Engineer: How does an antibody grip a surface crowded with carboxylates, groups that repel one another and are costly to strip of water? That is the problem at this site on a 2Fe-2S iron-sulfur cluster binding domain-containing protein from Bacteroidota.

The target sequence is MKSEEVVKDAVVTIIIDDDEFEYVHHDIKENIVDAAQEEDIDAPFSCMSGVCSSCRAKLLEGKVVMDQTHSLTEEEIEEGFILTCQARPAAKKIVISFDEL

The starting Fv is VH: DVQLQESGPSLVKPSQTLSLTCSVTGDSITKFKSSWIRKFPGNRLEYMGYVSRRGKPYYNPSLKSRISITRDTSKNQYYLDLNSVTTEDTATYYCANSKDGYWGQGTLVTVSA VL: DIVLTQSPATLSVTPGNSVSLSCRASQSVSIYLHWYQQKSHESPRLLIKFATKSASGIPSRFSGSGSGTDFTLSINSVETEDFGMYFCQQGFTHLITFGGGTKLEIK

This is the structural model for those sequences.
Amino acid sequence: MKSEEVVKDAVVTIIIDDDEFEYVHHDIKENIVDAAQEEDIDAPFSCMSGVCSSCRAKLLEGKVVMDQTHSLTEEEIEEGFILTCQARPAAKKIVISFDEL
Amino acid sequence: DVQLQESGPSLVKPSQTLSLTCSVTGDSITKFKSSWIRKFPGNRLEYMGYVSRRGKPYYNPSLKSRISITRDTSKNQYYLDLNSVTTEDTATYYCANSKDGYWGQGTLVTVSA
Amino acid sequence: DIVLTQSPATLSVTPGNSVSLSCRASQSVSIYLHWYQQKSHESPRLLIKFATKSASGIPSRFSGSGSGTDFTLSINSVETEDFGMYFCQQGFTHLITFGGGTKLEIK
């Protein structure tokens, strides 16, 4: 059911240190941070489990589906924070910033 | 198709600086990590370092402060400088786009008196 | 440093048979493990990226598996063109390292 909410070929913009990087997310099974690493974007490395917060970013535009969120507080989720190692695009246009704390 | 080609001297004297150029065609060097890798006699590969898409360098600590990797985006070239070379730096040097798996042909650099 | 240990050092195989090559990391590298092939007098060729994903143009007889510390490159029905050196490479840290290689040779 959740894989049916994931959008194929989403255009994802990643903001790091005020630089913008855009890629097309082709593989609906792949999380955002791994796809970014495949494009040689300076995103954090995935920990595979979501127990650490190193892949945390703020979703500025669009929607995602997350497999696990346990290293985010409810307050962080309400503010728009996501775990990019657990997240897959659920909209045609996604904007994510690693510059938010 | 991305193509990479190494150029520079094939013979360098000990204590000198080894300087190589990687010329890239087919895509911008701002779209991938710009890597330098060397292969020693005996088939041992060593990743020397890279310059990120943003232009930030990352170096193998075993090369400490001897290594510098820089780029010129207007020429679509990036460079290796290895200071204070010894005979142990004799190797085939490759520039590479590891994202897409494209390597240059490699250039043998011999360090000898 | 993350040390990658490849085994066996040499693997002799008759064409048509299948083989598996091992790469073990001294600590977890997540999925950031890549496989290269290098034939005599050629530059390395990327086979598998991110543990399991085939690089462009790579025959389907090559496949990768594993995550964390234990990784395998499998070659189904080895062809005569497959003989040469195979290297694993980790990219989990900015300190990127290679394994020592496995030589695949004709039996």

Analyst: Every structure and binding effect here is a prediction from assessing modelled interfaces, not a measurement. Numbering runs sequentially along each chain, and binder residues are marked VH or VL. The VH loops face target D17, D19, F21 and the stretch from E38 to D42. The VL loops face target E30, the helical D34, Q37 and E38, and a loop carrying F45.

Engineer: What does VL T93S do?

Analyst: It is about neutral in silico, so the start remains the running best. Threonine and serine both only graze target F45, which suggests that the methyl group at this CDR-L3 position matters little.

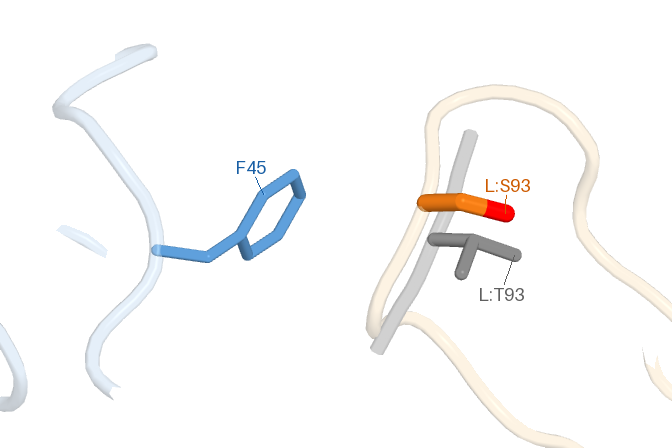
VL T93S beside target F45, with the old side chain gray, the new one orange and target residues blue. In every panel, a dashed line is a polar contact in that particular model; the text goes by what most predictions agree on, which may be fewer bonds.

Engineer: And VL I31T/K53N?

Analyst: That brings a large predicted loss. In the running best, VL I31 rests against target D34, and VL K53 in CDR-L2 forms salt bridges with target E30 and E38. The variant has no reliable pose to inspect. Removing a positive charge between two acids is a plausible cause, though the edits cannot be separated.

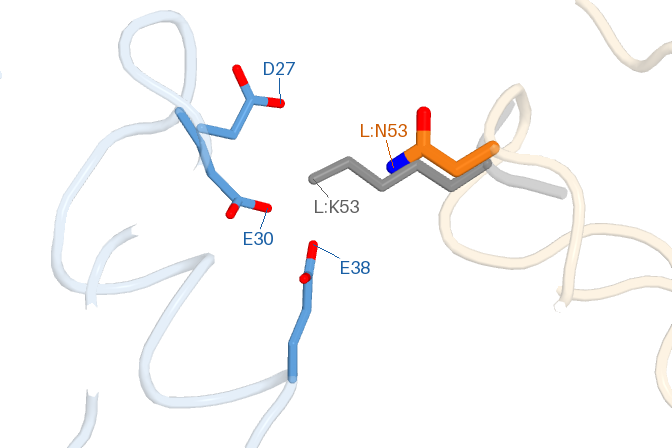
VL K53N overlaid on the earlier pose, with target D27, E30 and E38.

Engineer: How does VH K99R with VL F50N fare?

Analyst: It underperforms badly in silico, and its placement is uncertain. VH K99 in CDR-H3 lies along target E38, E39 and D40, pairing with E39, while VL F50 covers target Q37 and E38. Arginine keeps the charge but changes its shape, and asparagine gives up the aromatic face. Either could spoil the fit.

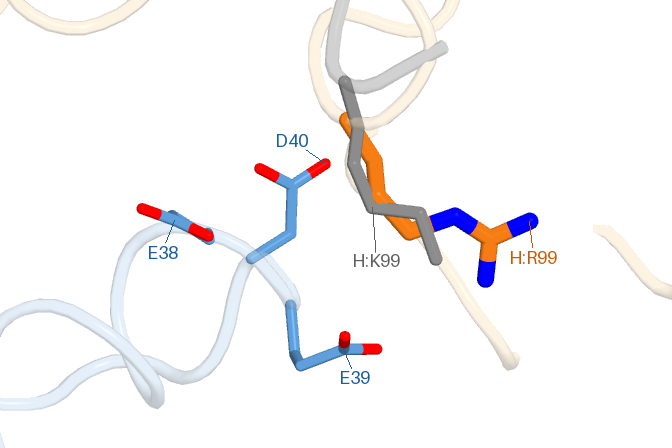
VH K99R overlaid on the earlier pose, with target E38, E39 and D40.

Engineer: What about VH R53K with VL T93N?

Analyst: The predicted loss is large, with no dependable binding geometry. VH R53 in CDR-H2 lies against target F21 and D40 and hydrogen-bonds to the backbone of E39. Lysine lacks the flat guanidinium and may not manage both jobs. VL T93 makes little contact, but asparagine there could also be responsible.

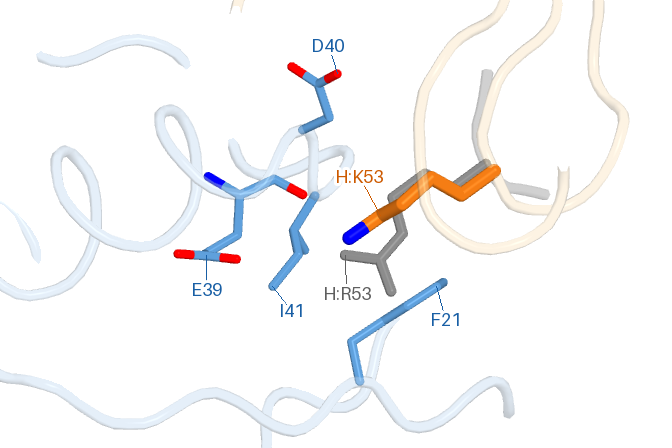
VH R53K overlaid on the earlier pose, with target F21, E39, D40 and I41.

Engineer: What happens with VH S98R and VL I31R?

Analyst: The pair outperforms the start in silico and becomes the running best. VH S98 had no consistent contact, whereas arginine reaches target D40 for a salt bridge. In CDR-L1, VL R31 keeps the isoleucine's packing against target D34 and adds salt bridges to E30 and D34. VH K33 also pairs with target D42, although VL Y32 loses touch with target S46. Matching more acids with cations probably helps, but the credit belongs to the edits jointly.

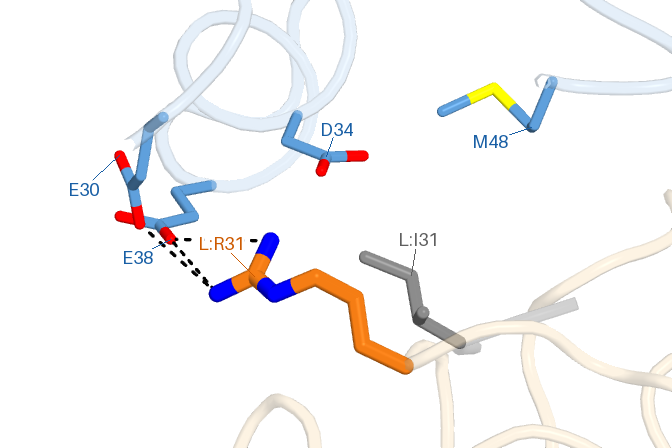
VL I31R with target E30, D34, E38 and M48.

Engineer: Building on that, what does VH R54S give?

Analyst: A predicted gain, and it is carried forward. The arginine packed against target I16, D19 and F21 and formed a salt bridge with D17, while serine only brushes D19 and F21. Those contacts do not explain the improvement. Perhaps a bulky residue here costs more in crowding or desolvation than its salt bridge repays.

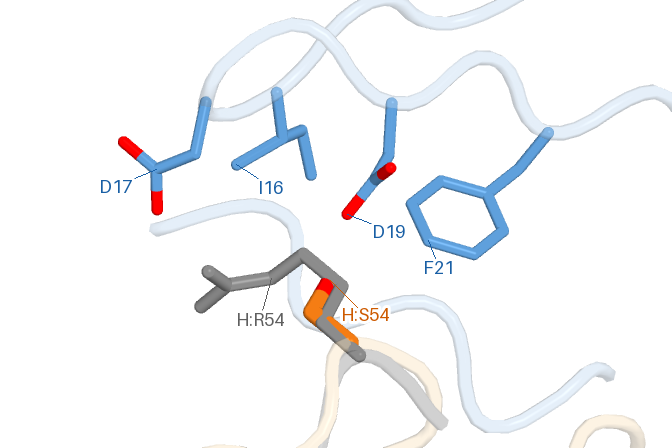
VH R54S with target I16, D17, D19 and F21.

Engineer: And VL R31K?

Analyst: There is essentially no predicted change, so arginine stays. In this comparison both side chains pair with target E30, D34 and E38 and pack against D34. The position seems to need a long, positive side chain more than a particular end group.

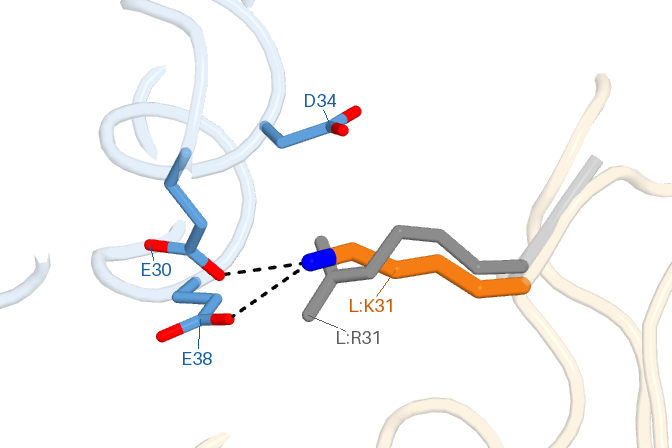
VL R31K with target E30, D34 and E38.

Engineer: How about VH S52N with VL G91T?

Analyst: This variant outperforms the running best in silico and replaces it. VH S52 had only marginal contact with target D42 by this stage, and the longer asparagine hydrogen-bonds to it. VH S54 also gains a hydrogen bond to target D19. Neutral donors can satisfy these acids, which may account for the gain. VL position 91 makes no steady target contact before or after, but an indirect effect on CDR-L3 remains possible.

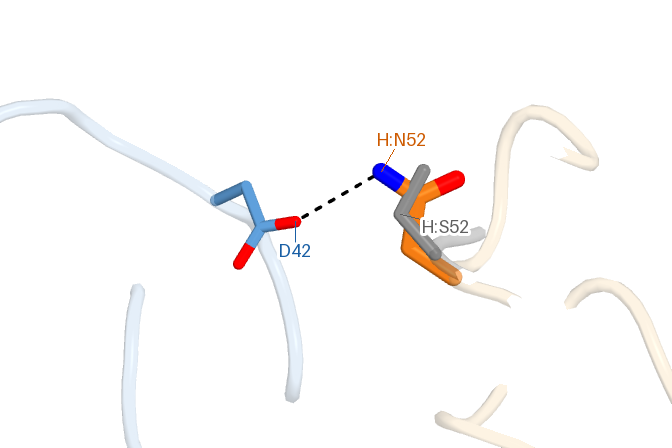
VH S52N with target D42.

Engineer: What comes of VH R53Y with VL F50K?

Analyst: A large predicted loss, and no trustworthy pose. Tyrosine probably cannot reproduce the way VH R53 spans target F21, D40 and the E39 backbone. Lysine might seem suited to target E38, but it removes the VL F50 ring that rests there. Which edit does the damage is unresolved.

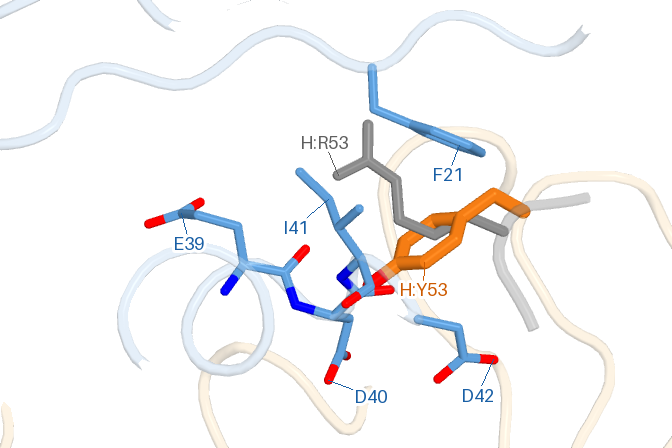
VH R53Y overlaid on the earlier pose, with target F21, E39, D40, I41 and D42.

Engineer: And VH R98Y with VL F92Y?

Analyst: It underperforms by a wide margin in silico. VL Y92 retains the packing on target F45 and adds a hydrogen bond to the S46 backbone. However, VH Y98 hardly reaches target D40, where arginine had a salt bridge. Target D42 also trades its hydrogen bond with VH N52 for one with VH Y50. The lost charge pair is the likelier culprit, though neither edit is tested alone.

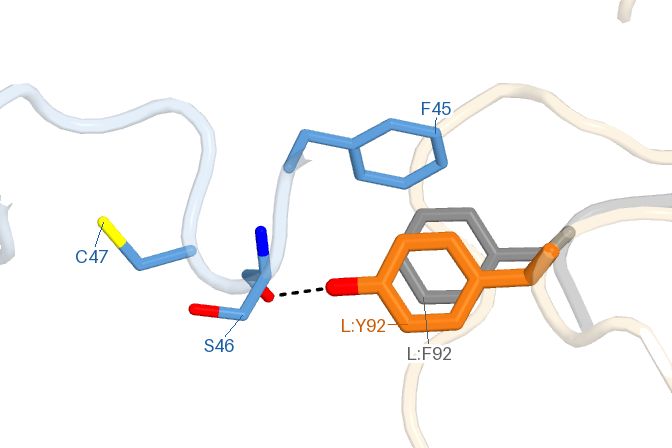
VL F92Y with target F45, S46 and C47.

Engineer: What is the effect of VH F32Y/N52D?

Analyst: The result is a predicted loss. VH Y32 in CDR-H1 packs against target D40 more than phenylalanine did. But VH D52 puts a negative charge beside target D42, where asparagine donated a hydrogen bond. Repulsion probably outweighs the extra packing.

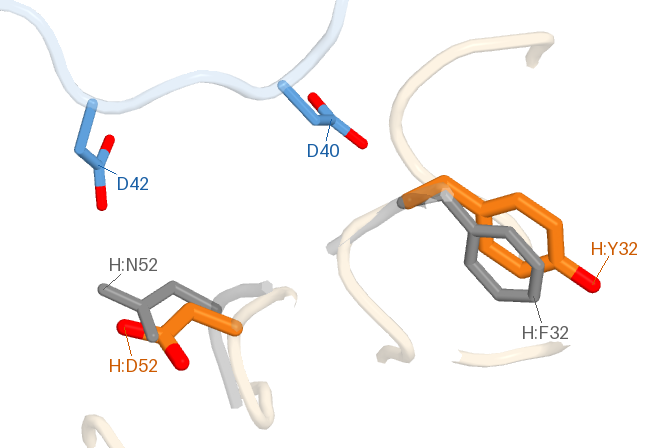
VH N52D and F32Y with target D40 and D42.

Engineer: How does VH K33H/S54D compare?

Analyst: It underperforms the running best in silico. Histidine keeps the backbone hydrogen bond and packing with target D40 and adds another hydrogen bond, but the lysine's salt bridge to target D42 becomes only a hydrogen bond. VH D54 touches target F21, yet sets its carboxylate near D19, serine's former partner. Both edits make the binder less positive, which likely suits this surface poorly.

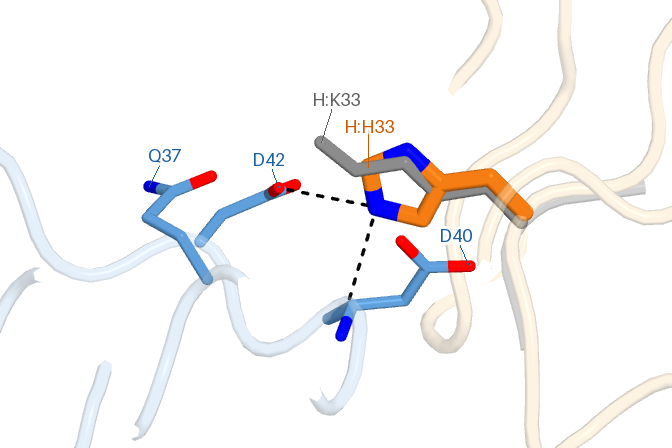
VH K33H with target Q37, D40 and D42.

Engineer: What about VL Y32Q/K53I?

Analyst: Here the predicted loss is large. VL Y32 hydrogen-bonded to target D34 and packed against Q37 and F45, and glutamine keeps only the F45 contact. Isoleucine at VL 53 forfeits the salt bridges to target E30 and E38. The few contacts gained by VH apparently cannot offset this weaker hold on the helix and its neighbouring loop.

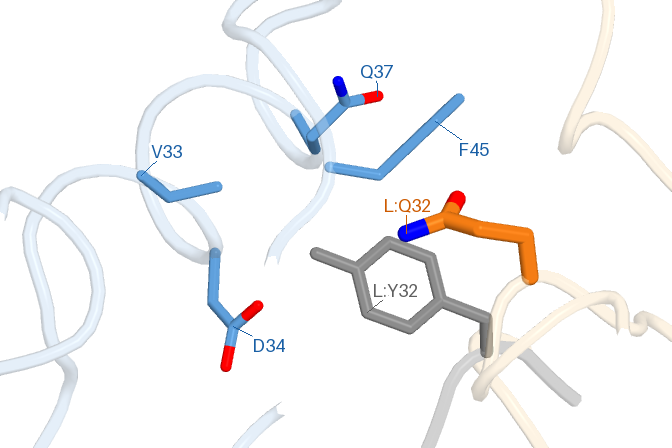
VL Y32Q with target V33, D34, Q37 and F45.

Engineer: And VH S54A/R98S?

Analyst: That variant shows a predicted loss. Alanine packs against target D19 and F21 but has no hydroxyl to bond with D19. Returning VH 98 to serine removes the salt bridge to target D40, and VH N52 loses its bond to D42. This fits a useful role for VH R98, without isolating it.

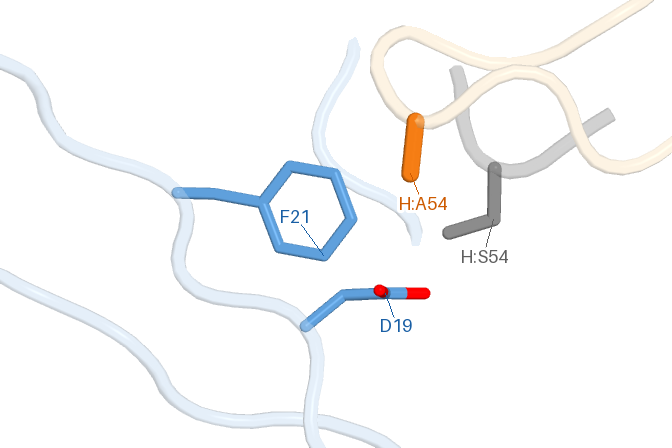
VH S54A with target D19 and F21.

Engineer: How does VH R53Y/Y58R do?

Analyst: It underperforms severely in silico, with no credible pose. VH Y58 only skims target D42, and whether arginine could pair with that acid is unknown. VH R53 again gives up its place against target F21, E39 and D40. Every variant replacing it fares much worse, which suggests it matters, although each carries a second edit.

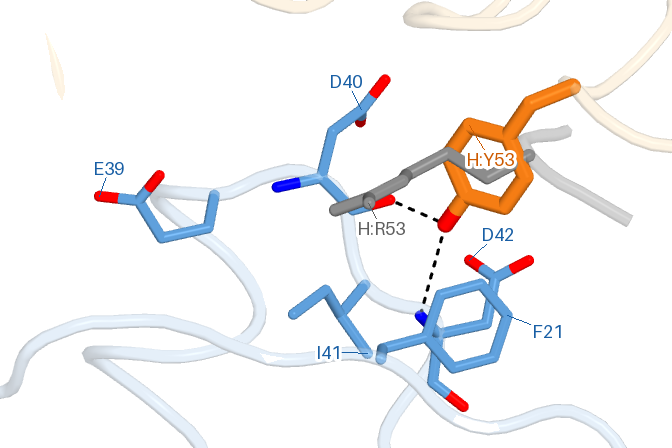
VH R53Y overlaid on the earlier pose, alongside target F21, E39, D40, I41 and D42.

Engineer: Which design is best overall?

Analyst: The one carrying VH S52N/R54S/S98R and VL I31R/G91T. It shows a large predicted gain over the start, with moderate confidence in its modelled interface.

Its sequence is VH: DVQLQESGPSLVKPSQTLSLTCSVTGDSITKFKSSWIRKFPGNRLEYMGYVNRSGKPYYNPSLKSRISITRDTSKNQYYLDLNSVTTEDTATYYCANRKDGYWGQGTLVTVSA VL: DIVLTQSPATLSVTPGNSVSLSCRASQSVSRYLHWYQQKSHESPRLLIKFATKSASGIPSRFSGSGSGTDFTLSINSVETEDFGMYFCQQTFTHLITFGGGTKLEIK

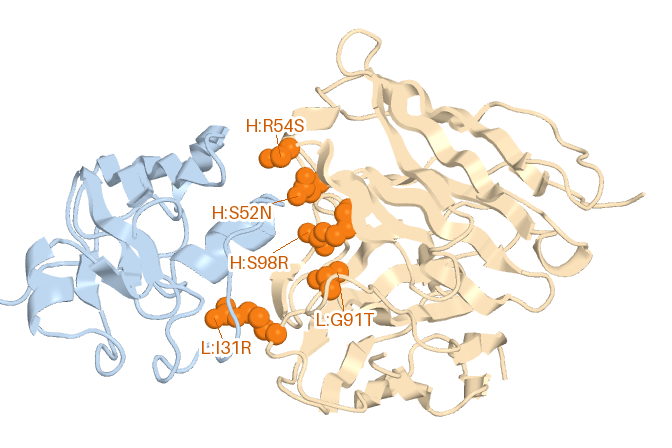
The whole final complex, with the target pale blue, the binder pale orange and side chains that differ from the start as orange spheres.

Engineer: So what does this target want from a binder?

Analyst: The predictions favor positive side chains placed at specific acids. VH K33 pairs with target D42, VH K56 with D17, VH R98 with D40 and VH K99 with E39. VL K53 bridges target E30 and E38, and either arginine or lysine at VL 31 serves E30 and D34. VH 53 appears to need arginine's combination of packing and hydrogen bonding.

Elsewhere they favor small neutral donors, with VH N52 at target D42 and VH S54 at D19. Aromatic rings complete the interface: VL Y32 against target D34, Q37 and F45, VL F50 on E38, and VL F92 on F45.

They disfavor acids at VH 52 or 54, stripping the established salt bridges, and replacing the rings at VL 32 or 50, though that evidence comes from paired edits. Positive charge is not favored everywhere, since at VH 54 serine is predicted to do better than arginine.